The binder covered a mostly helical surface on a winged helix DNA-binding protein from an unclassified Amycolatopsis, where small and nonpolar side chains lay among charged ones. Every structure and outcome described here was computed, and none was measured.

Target sequence: MTADRTELNIDVAIFLRRAQLRKQLACEAALATIDLTLPQWGILHAASTQPDSSTHGLALLTGQSDQSAGAVVAGLEKRGLLDRFSAGGRAILHRLTEEGGRLVGQADRTVDEVMQQELGHFSDNDLKTLRRLLRRVVAP

Starting 67-residue minibinder: MSSSYEERLEAMVRPAARYLRRLKASGEASPEELEQRIDRFLRYARRQGFPDVEEAREILEAVIRER

Folding the sequences together gives this model.
């Protein structure tokens, strides 16, 4: 059991890294055709699904550090894709501009098309199983 | 450096070509939009240090010419 389990654990670690890299390269290439990076898309998508989030909230939703999310948010605000505002307290919140909303819609479709190409050979049931297992990996 | 170039070709340009081919086949993008997409991708590739952007352009433009 211990030797077989060790081999399995190592295989899973390797495949998780390779799958992430493959997904990253495909999504980065497609998003580059619409002038977005993968971290920028992540923040825009999070802002679309959770309006009026703090930078920390966006970091949690995207799995980025606070420092990384802060840098991405600042850049998106300079591009006119996010607005910042104060909710009357010390919290600074972010929301999509009209142009940000348009671009995230385009970017979401771009990512969906890439994922269909990369994972289209899986059945719906296999994808549901993969999603369930991955959720347990990231939030045991 | 030929090895580095070929690695970047496979990692960056081929995924972009595959995406653009699918986008063209869908009919949702005009030829003009496909050209704009190629230009944006090539600016990205240049910032990432891709050594032969002219070859990358030829590869991606061939996608537009396919039937």
């Amino acid at each position: 059991m211990t030797a077989d389990r060790t081999e399995l654990n190592i295989d899973v670690a390797i495949f998780l890294r390779r799958a992430q890299l493959r997904k990253q390269l495909a999504c980065e290439a497609a998003l580059a055709t619409i002038d977005l990076t993968l971290p920028q898309w992540g923040i825009l998508h999070a802002a679309s699904t959770q309006p009026d989030s703090s930078t920390h909230g966006l970091a949690l939703l995207t799995g980025q550090s606070d420092q990384s999310a802060g840098a991405v948010v600042a850049g998106l605000e300079k591009r006119g894709l996010l607005d910042r505002f104060s909710a009357g307290g010390r919290a600074i919140l972010h929301r999509l501009t009209e142009e940000g909303g348009r671009l995230v819609g385009q970017a979401d479709r771009t990512v969906d098309e890439v994922m269909q190409q990369e994972l289209g050979h899986f059945s719906d049931n296999d994808l549901k199983t993969l999603r369930r297992l991955l959720r347990r990996v990231v939030a045991p | 450096m030929s090895s580095s170039y070929e690695e970047r070709l496979e990692a960056m340009v081929r995924p972009a070509a595959r995406y653009l081919r699918r986008l063209k086949a869908s009919g949702e993008a005009s030829p003009e939009e496909l050209e704009q997409r190629i230009d944006r991708f090539l600016r990205y590739a240049r910032r990432q240090g891709f050594p032969d952007v002219e070859e990358a352009r030829e590869i991606l433009e061939a996608v537009i010419r396919e039937r």

The binder's first helix met target L25, A30, T110, E113 and Q117, while its second covered target A29 and A32 to I34. Each round mutated the current lead, initially this starting binder.

## Round 1: Y19I/R22A

Y19I/R22A ranked far worse than the starting design. In the first helix, binder Y19 had rested against target A30, T110 and E113, and binder R22 against target Q117. The mutant could not be placed reliably, and this round alone could not separate the two mutations.

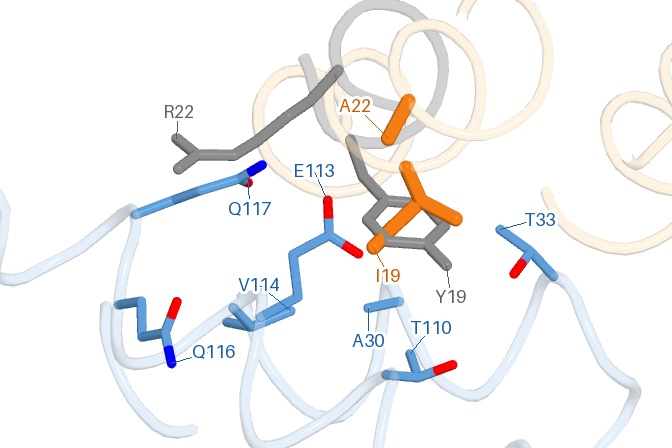
Y19I/R22A near target A30, T110, E113 and Q117, with old side chains gray, new ones orange and target residues blue. Only one of the repeated predictions is pictured each time, with dashes for its possible hydrogen bonds; a bond that most other predictions lack is treated as absent in the text.

## Round 2: A16I/R37L

A16I/R37L was predicted to be strongly deleterious. Binder A16 had grazed target A29, while R37, in the binder's second helix, had hydrogen-bonded to target T33 and touched I34. No dependable complex emerged. Leucine's side chain cannot hydrogen-bond and isoleucine adds bulk, so either mutation may have been responsible.

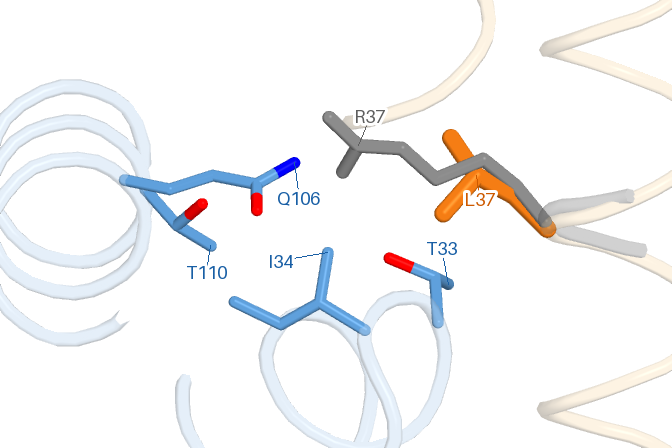
R37L, overlaid on the earlier pose, near target T33 and I34.

## Round 3: F41H

With F41H, predicted binding was much weaker. Binder F41, in the second helix, had lain against target A29, and the mutant's placement was uncertain. A smaller, more polar ring was probably a poor partner for alanine's methyl group.

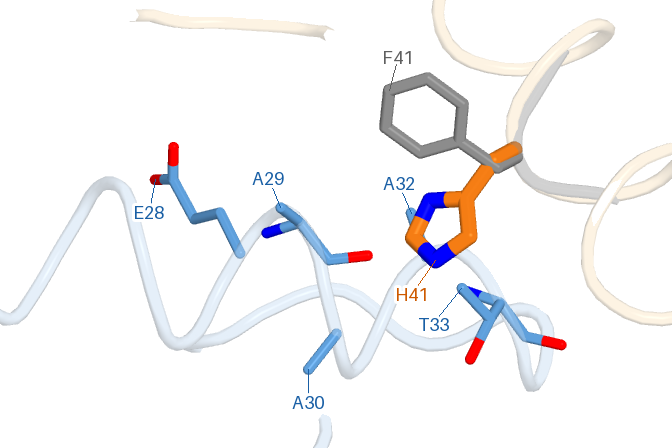
F41H, overlaid on the earlier pose, near target A29, A32 and T33.

## Round 4: R22A

R22A alone ranked better and became the current lead. Alanine touched target Q117 as arginine had, suggesting that the contact needed no long, charged side chain. By inference, Y19I had been the harmful mutation in round 1.

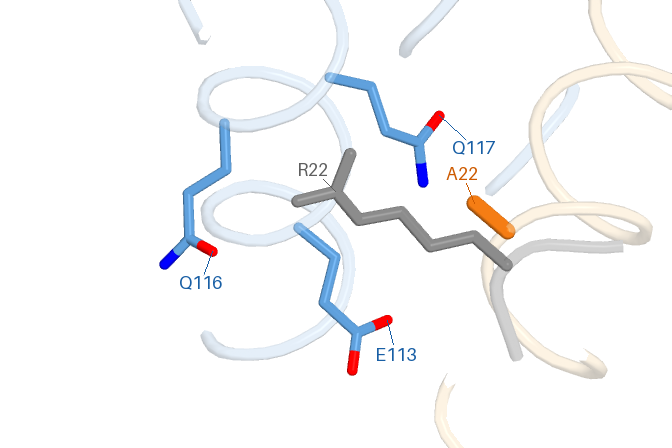
R22A beside target E113, Q116 and Q117.

## Round 5: R37N/R40T

R37N/R40T came out far behind in the prediction. Both second-helix arginines had contacted target T33 and I34, with binder R37 supplying a hydrogen bond and R40 also reaching target D35. The shorter replacements may have lacked reach, but no trustworthy pose was available to show it.

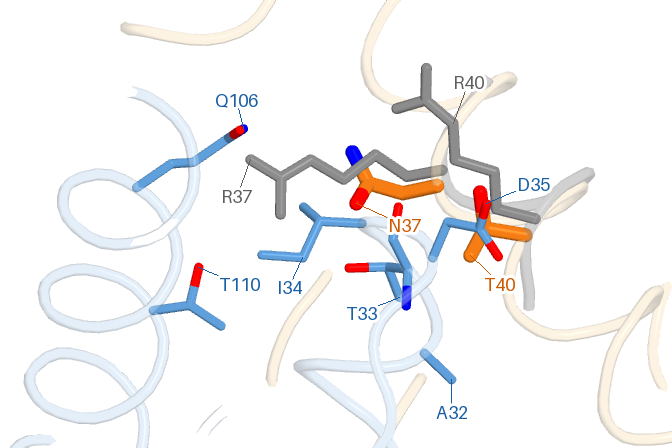
R37N/R40T, overlaid on the earlier pose, near target T33, I34 and D35.

## Round 6: M12L/Y19R

M12L/Y19R was much less likely to bind, by the model. Binder M12 had only brushed target A29, whereas Y19 had covered target A30, T110 and V114 and hydrogen-bonded to E113. The mutant had no reliable placement. Exchanging that ring for a charge seemed the likelier cause, although neither mutation was isolated.

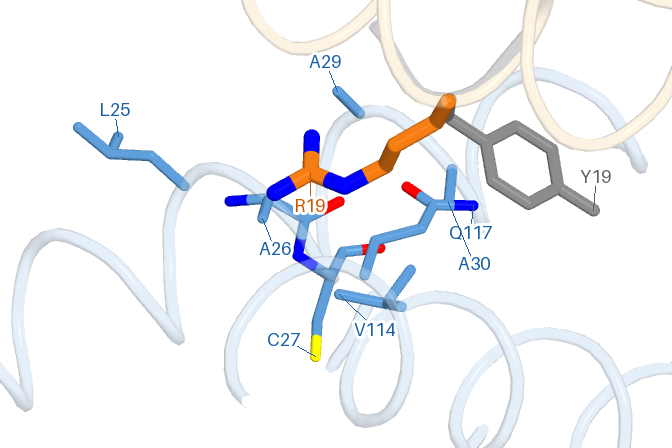
Y19R, overlaid on the earlier pose, near target A29, A30, V114 and Q117.

## Round 7: A16P

A16P ranked far worse. The binder's alanine had made only marginal contact with target A29, yet the mutant could not be positioned with confidence. Proline lacks a backbone amide hydrogen and, directly after binder P15, may have distorted the first helix.

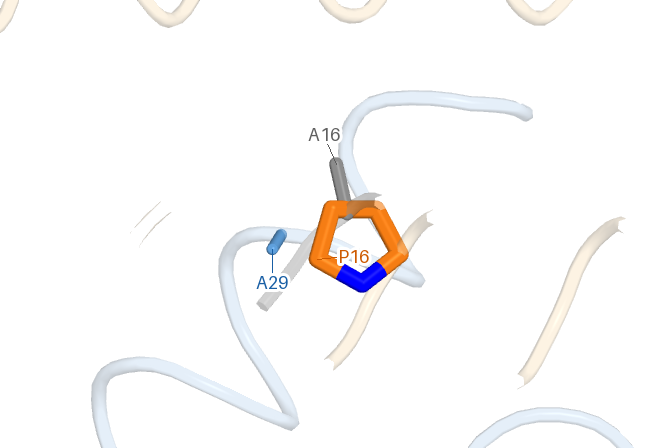
A16P beside target A29.

## Round 8: L20M

Predicted binding weakened greatly with L20M. Binder L20, in the first helix, had scarcely reached target T33, and no convincing complex was found with methionine. So slight a contact did not explain the loss.

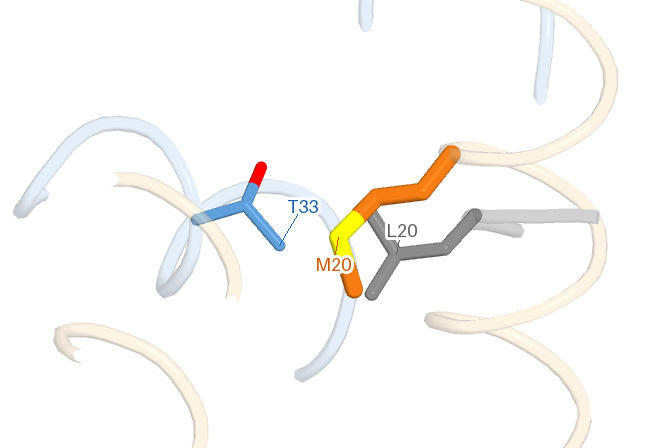
L20M beside target T33.

## Round 9: L23K/R40N

L23K/R40N was predicted to be beneficial, and both mutations joined R22A in the current lead. Where binder L23 had skimmed target E113, lysine formed a salt bridge. Binder N40 gave up arginine's contacts with target I34 and D35 but kept T33 and hydrogen-bonded to its backbone. Elsewhere, binder P15 gained target L25 and A29, while binder R37 lost target I34 and binder F41 lost target A32. Either new polar interaction could have contributed to the gain.

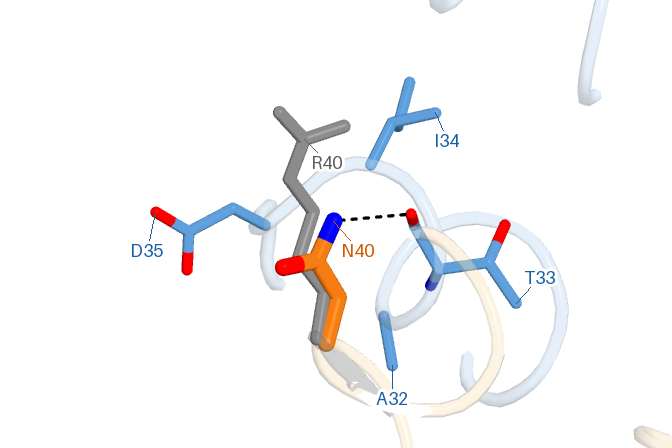
R40N beside target A32, T33, I34 and D35.

## Round 10: Y19T

Y19T fell far behind the current lead in the prediction. Tyrosine had covered target A30, T110 and V114 and hydrogen-bonded to E113; threonine merely grazed target A30, T33 and T110. The binder shifted, and its P15 lost target L25 and A29. A hydroxyl on a short side chain apparently could not replace the phenol ring.

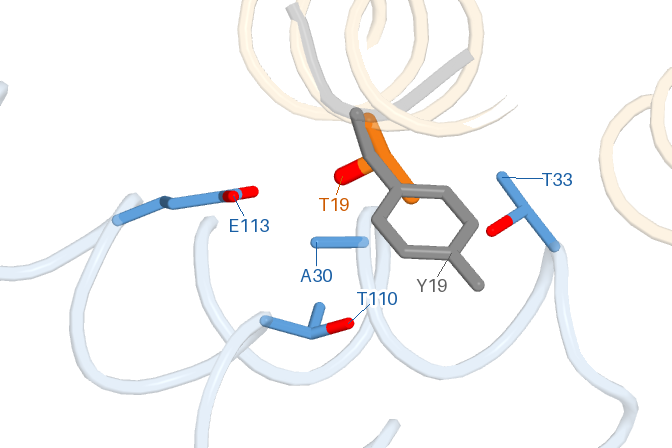
Y19T near target A30, T33, T110 and E113, with the old binder overlaid on the new pose.

## Round 11: N40F/Y44M

N40F/Y44M ranked worse. In the binder's second helix, F40 touched target T33, I34 and D35 but lacked asparagine's hydrogen bond. Binder M44 kept tyrosine's contact with target A32 and added D35, L36 and T37, while binder F41 gained a backbone hydrogen bond to target A32. The broader contact may have failed to repay the lost bond, or the placement of nonpolar groups beside an aspartate.

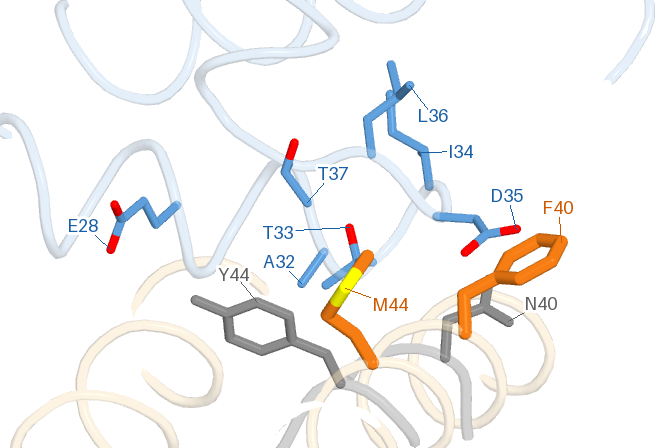
N40F/Y44M beside target A32 through T37.

## Round 12: A16D/F41Y

By the model, A16D/F41Y made binding far less likely. Both original binder residues had bordered target A29, and the mutant's pose was unresolved. Burying either a carboxylate or a hydroxyl near that nonpolar residue could have been costly.

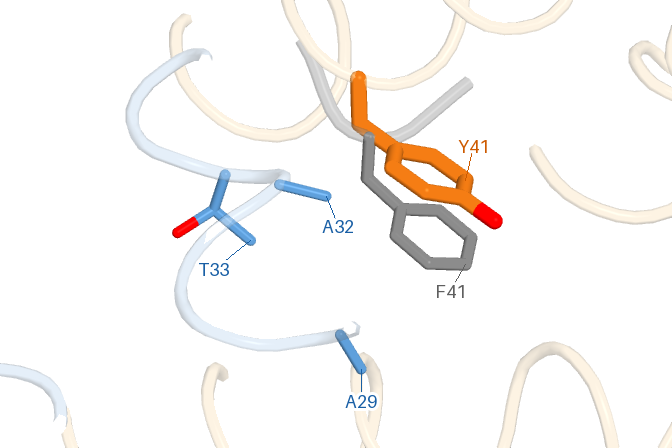
F41Y, overlaid on the earlier pose, near target A29, A32 and T33.

## Round 13: R37H

R37H was predicted to be highly deleterious. Histidine still touched target T33, but its hydrogen bond went to the backbone, and binder P15 lost target A29. These modest changes did not fully explain the result; arginine's length or charge may have mattered.

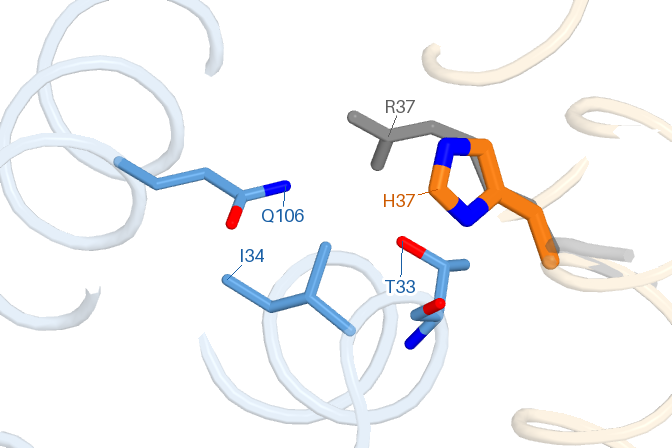
R37H beside target T33, I34 and Q106.

## Round 14: R37E

R37E gave much weaker predicted binding. No credible pose remained. Glutamate reversed the charge and could not donate a hydrogen bond to target T33 as arginine could, which again suggested a need for a long, positive donor.

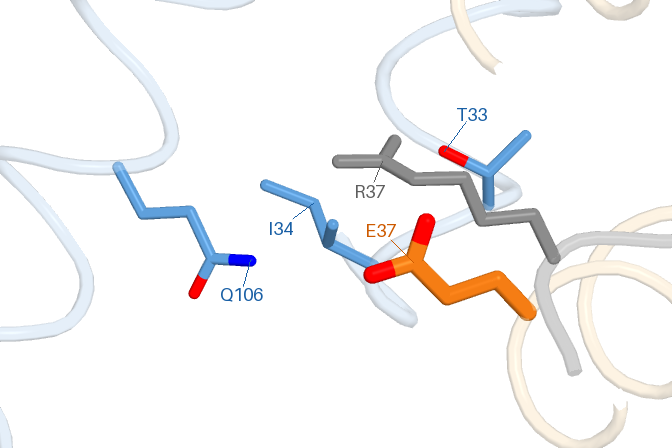
R37E beside target T33, I34 and Q106.

## Round 15: F41L

F41L ranked far below the current lead. Leucine kept the contact with target A29, but the first helix's contacts rearranged: among other changes, binder P15 lost target L25 and A29, and binder Y19 lost target A30. Together with F41H, this implied that phenylalanine's size and shape mattered as well as its nonpolar character.

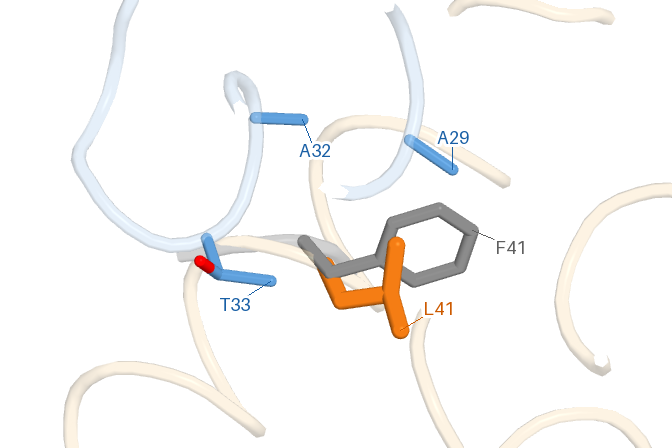
F41L beside target A29, A32 and T33.

## Round 16: P15A

P15A came out ahead in the prediction and was kept. Alanine retained target L25 but not A29, which binder F41 also lost. Earlier in the first helix, binder A11 and M12 gained contact with target L25, and binder R8 formed a salt bridge with target E28. Removing proline may have let a more regular helix settle against the target.

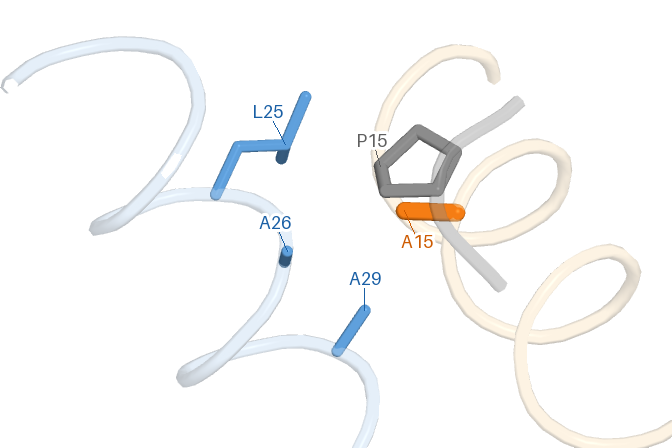
P15A beside target L25, A26 and A29.

## The resulting design

The best design carried P15A/R22A/L23K/R40N. It ranked far better than the start, and its interface was predicted with confidence.

Final sequence: MSSSYEERLEAMVRAAARYLRAKKASGEASPEELEQRIDNFLRYARRQGFPDVEEAREILEAVIRER

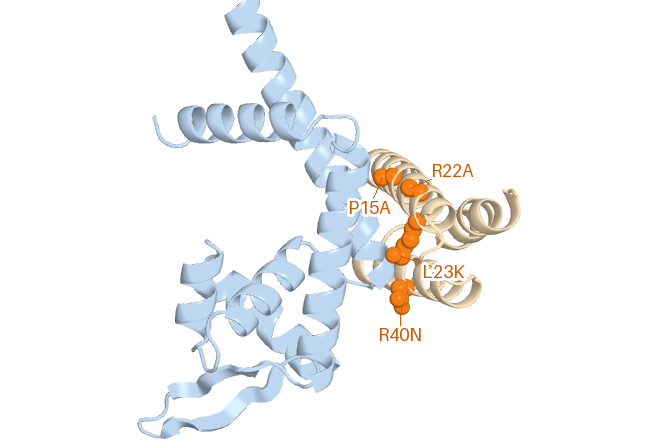
The final complex, with the target pale blue, the binder pale orange and side chains differing from the start as orange spheres.

The predictions favored three binder anchors: tyrosine at 19, covering target A30, T110 and V114 and hydrogen-bonding to E113; arginine at 37, hydrogen-bonding to target T33 and T110; and phenylalanine at 41, finally seated on target A32 and T33. Leucine was also preferred to methionine at binder position 20, beside target T33.

Around these, the model favored alanine at binder positions 15 and 22 and, tested only as a pair, lysine at 23 facing target E113 with asparagine at 40 bonding to the backbone of target T33. Binder R8 and R47 formed salt bridges with target E28 and D35, respectively, though neither was varied.

The predictions argued against proline at binder position 15 or 16, against shortening the anchors or changing their charge or polarity, and against jointly making positions 40 and 44 more nonpolar, even when that widened the contact.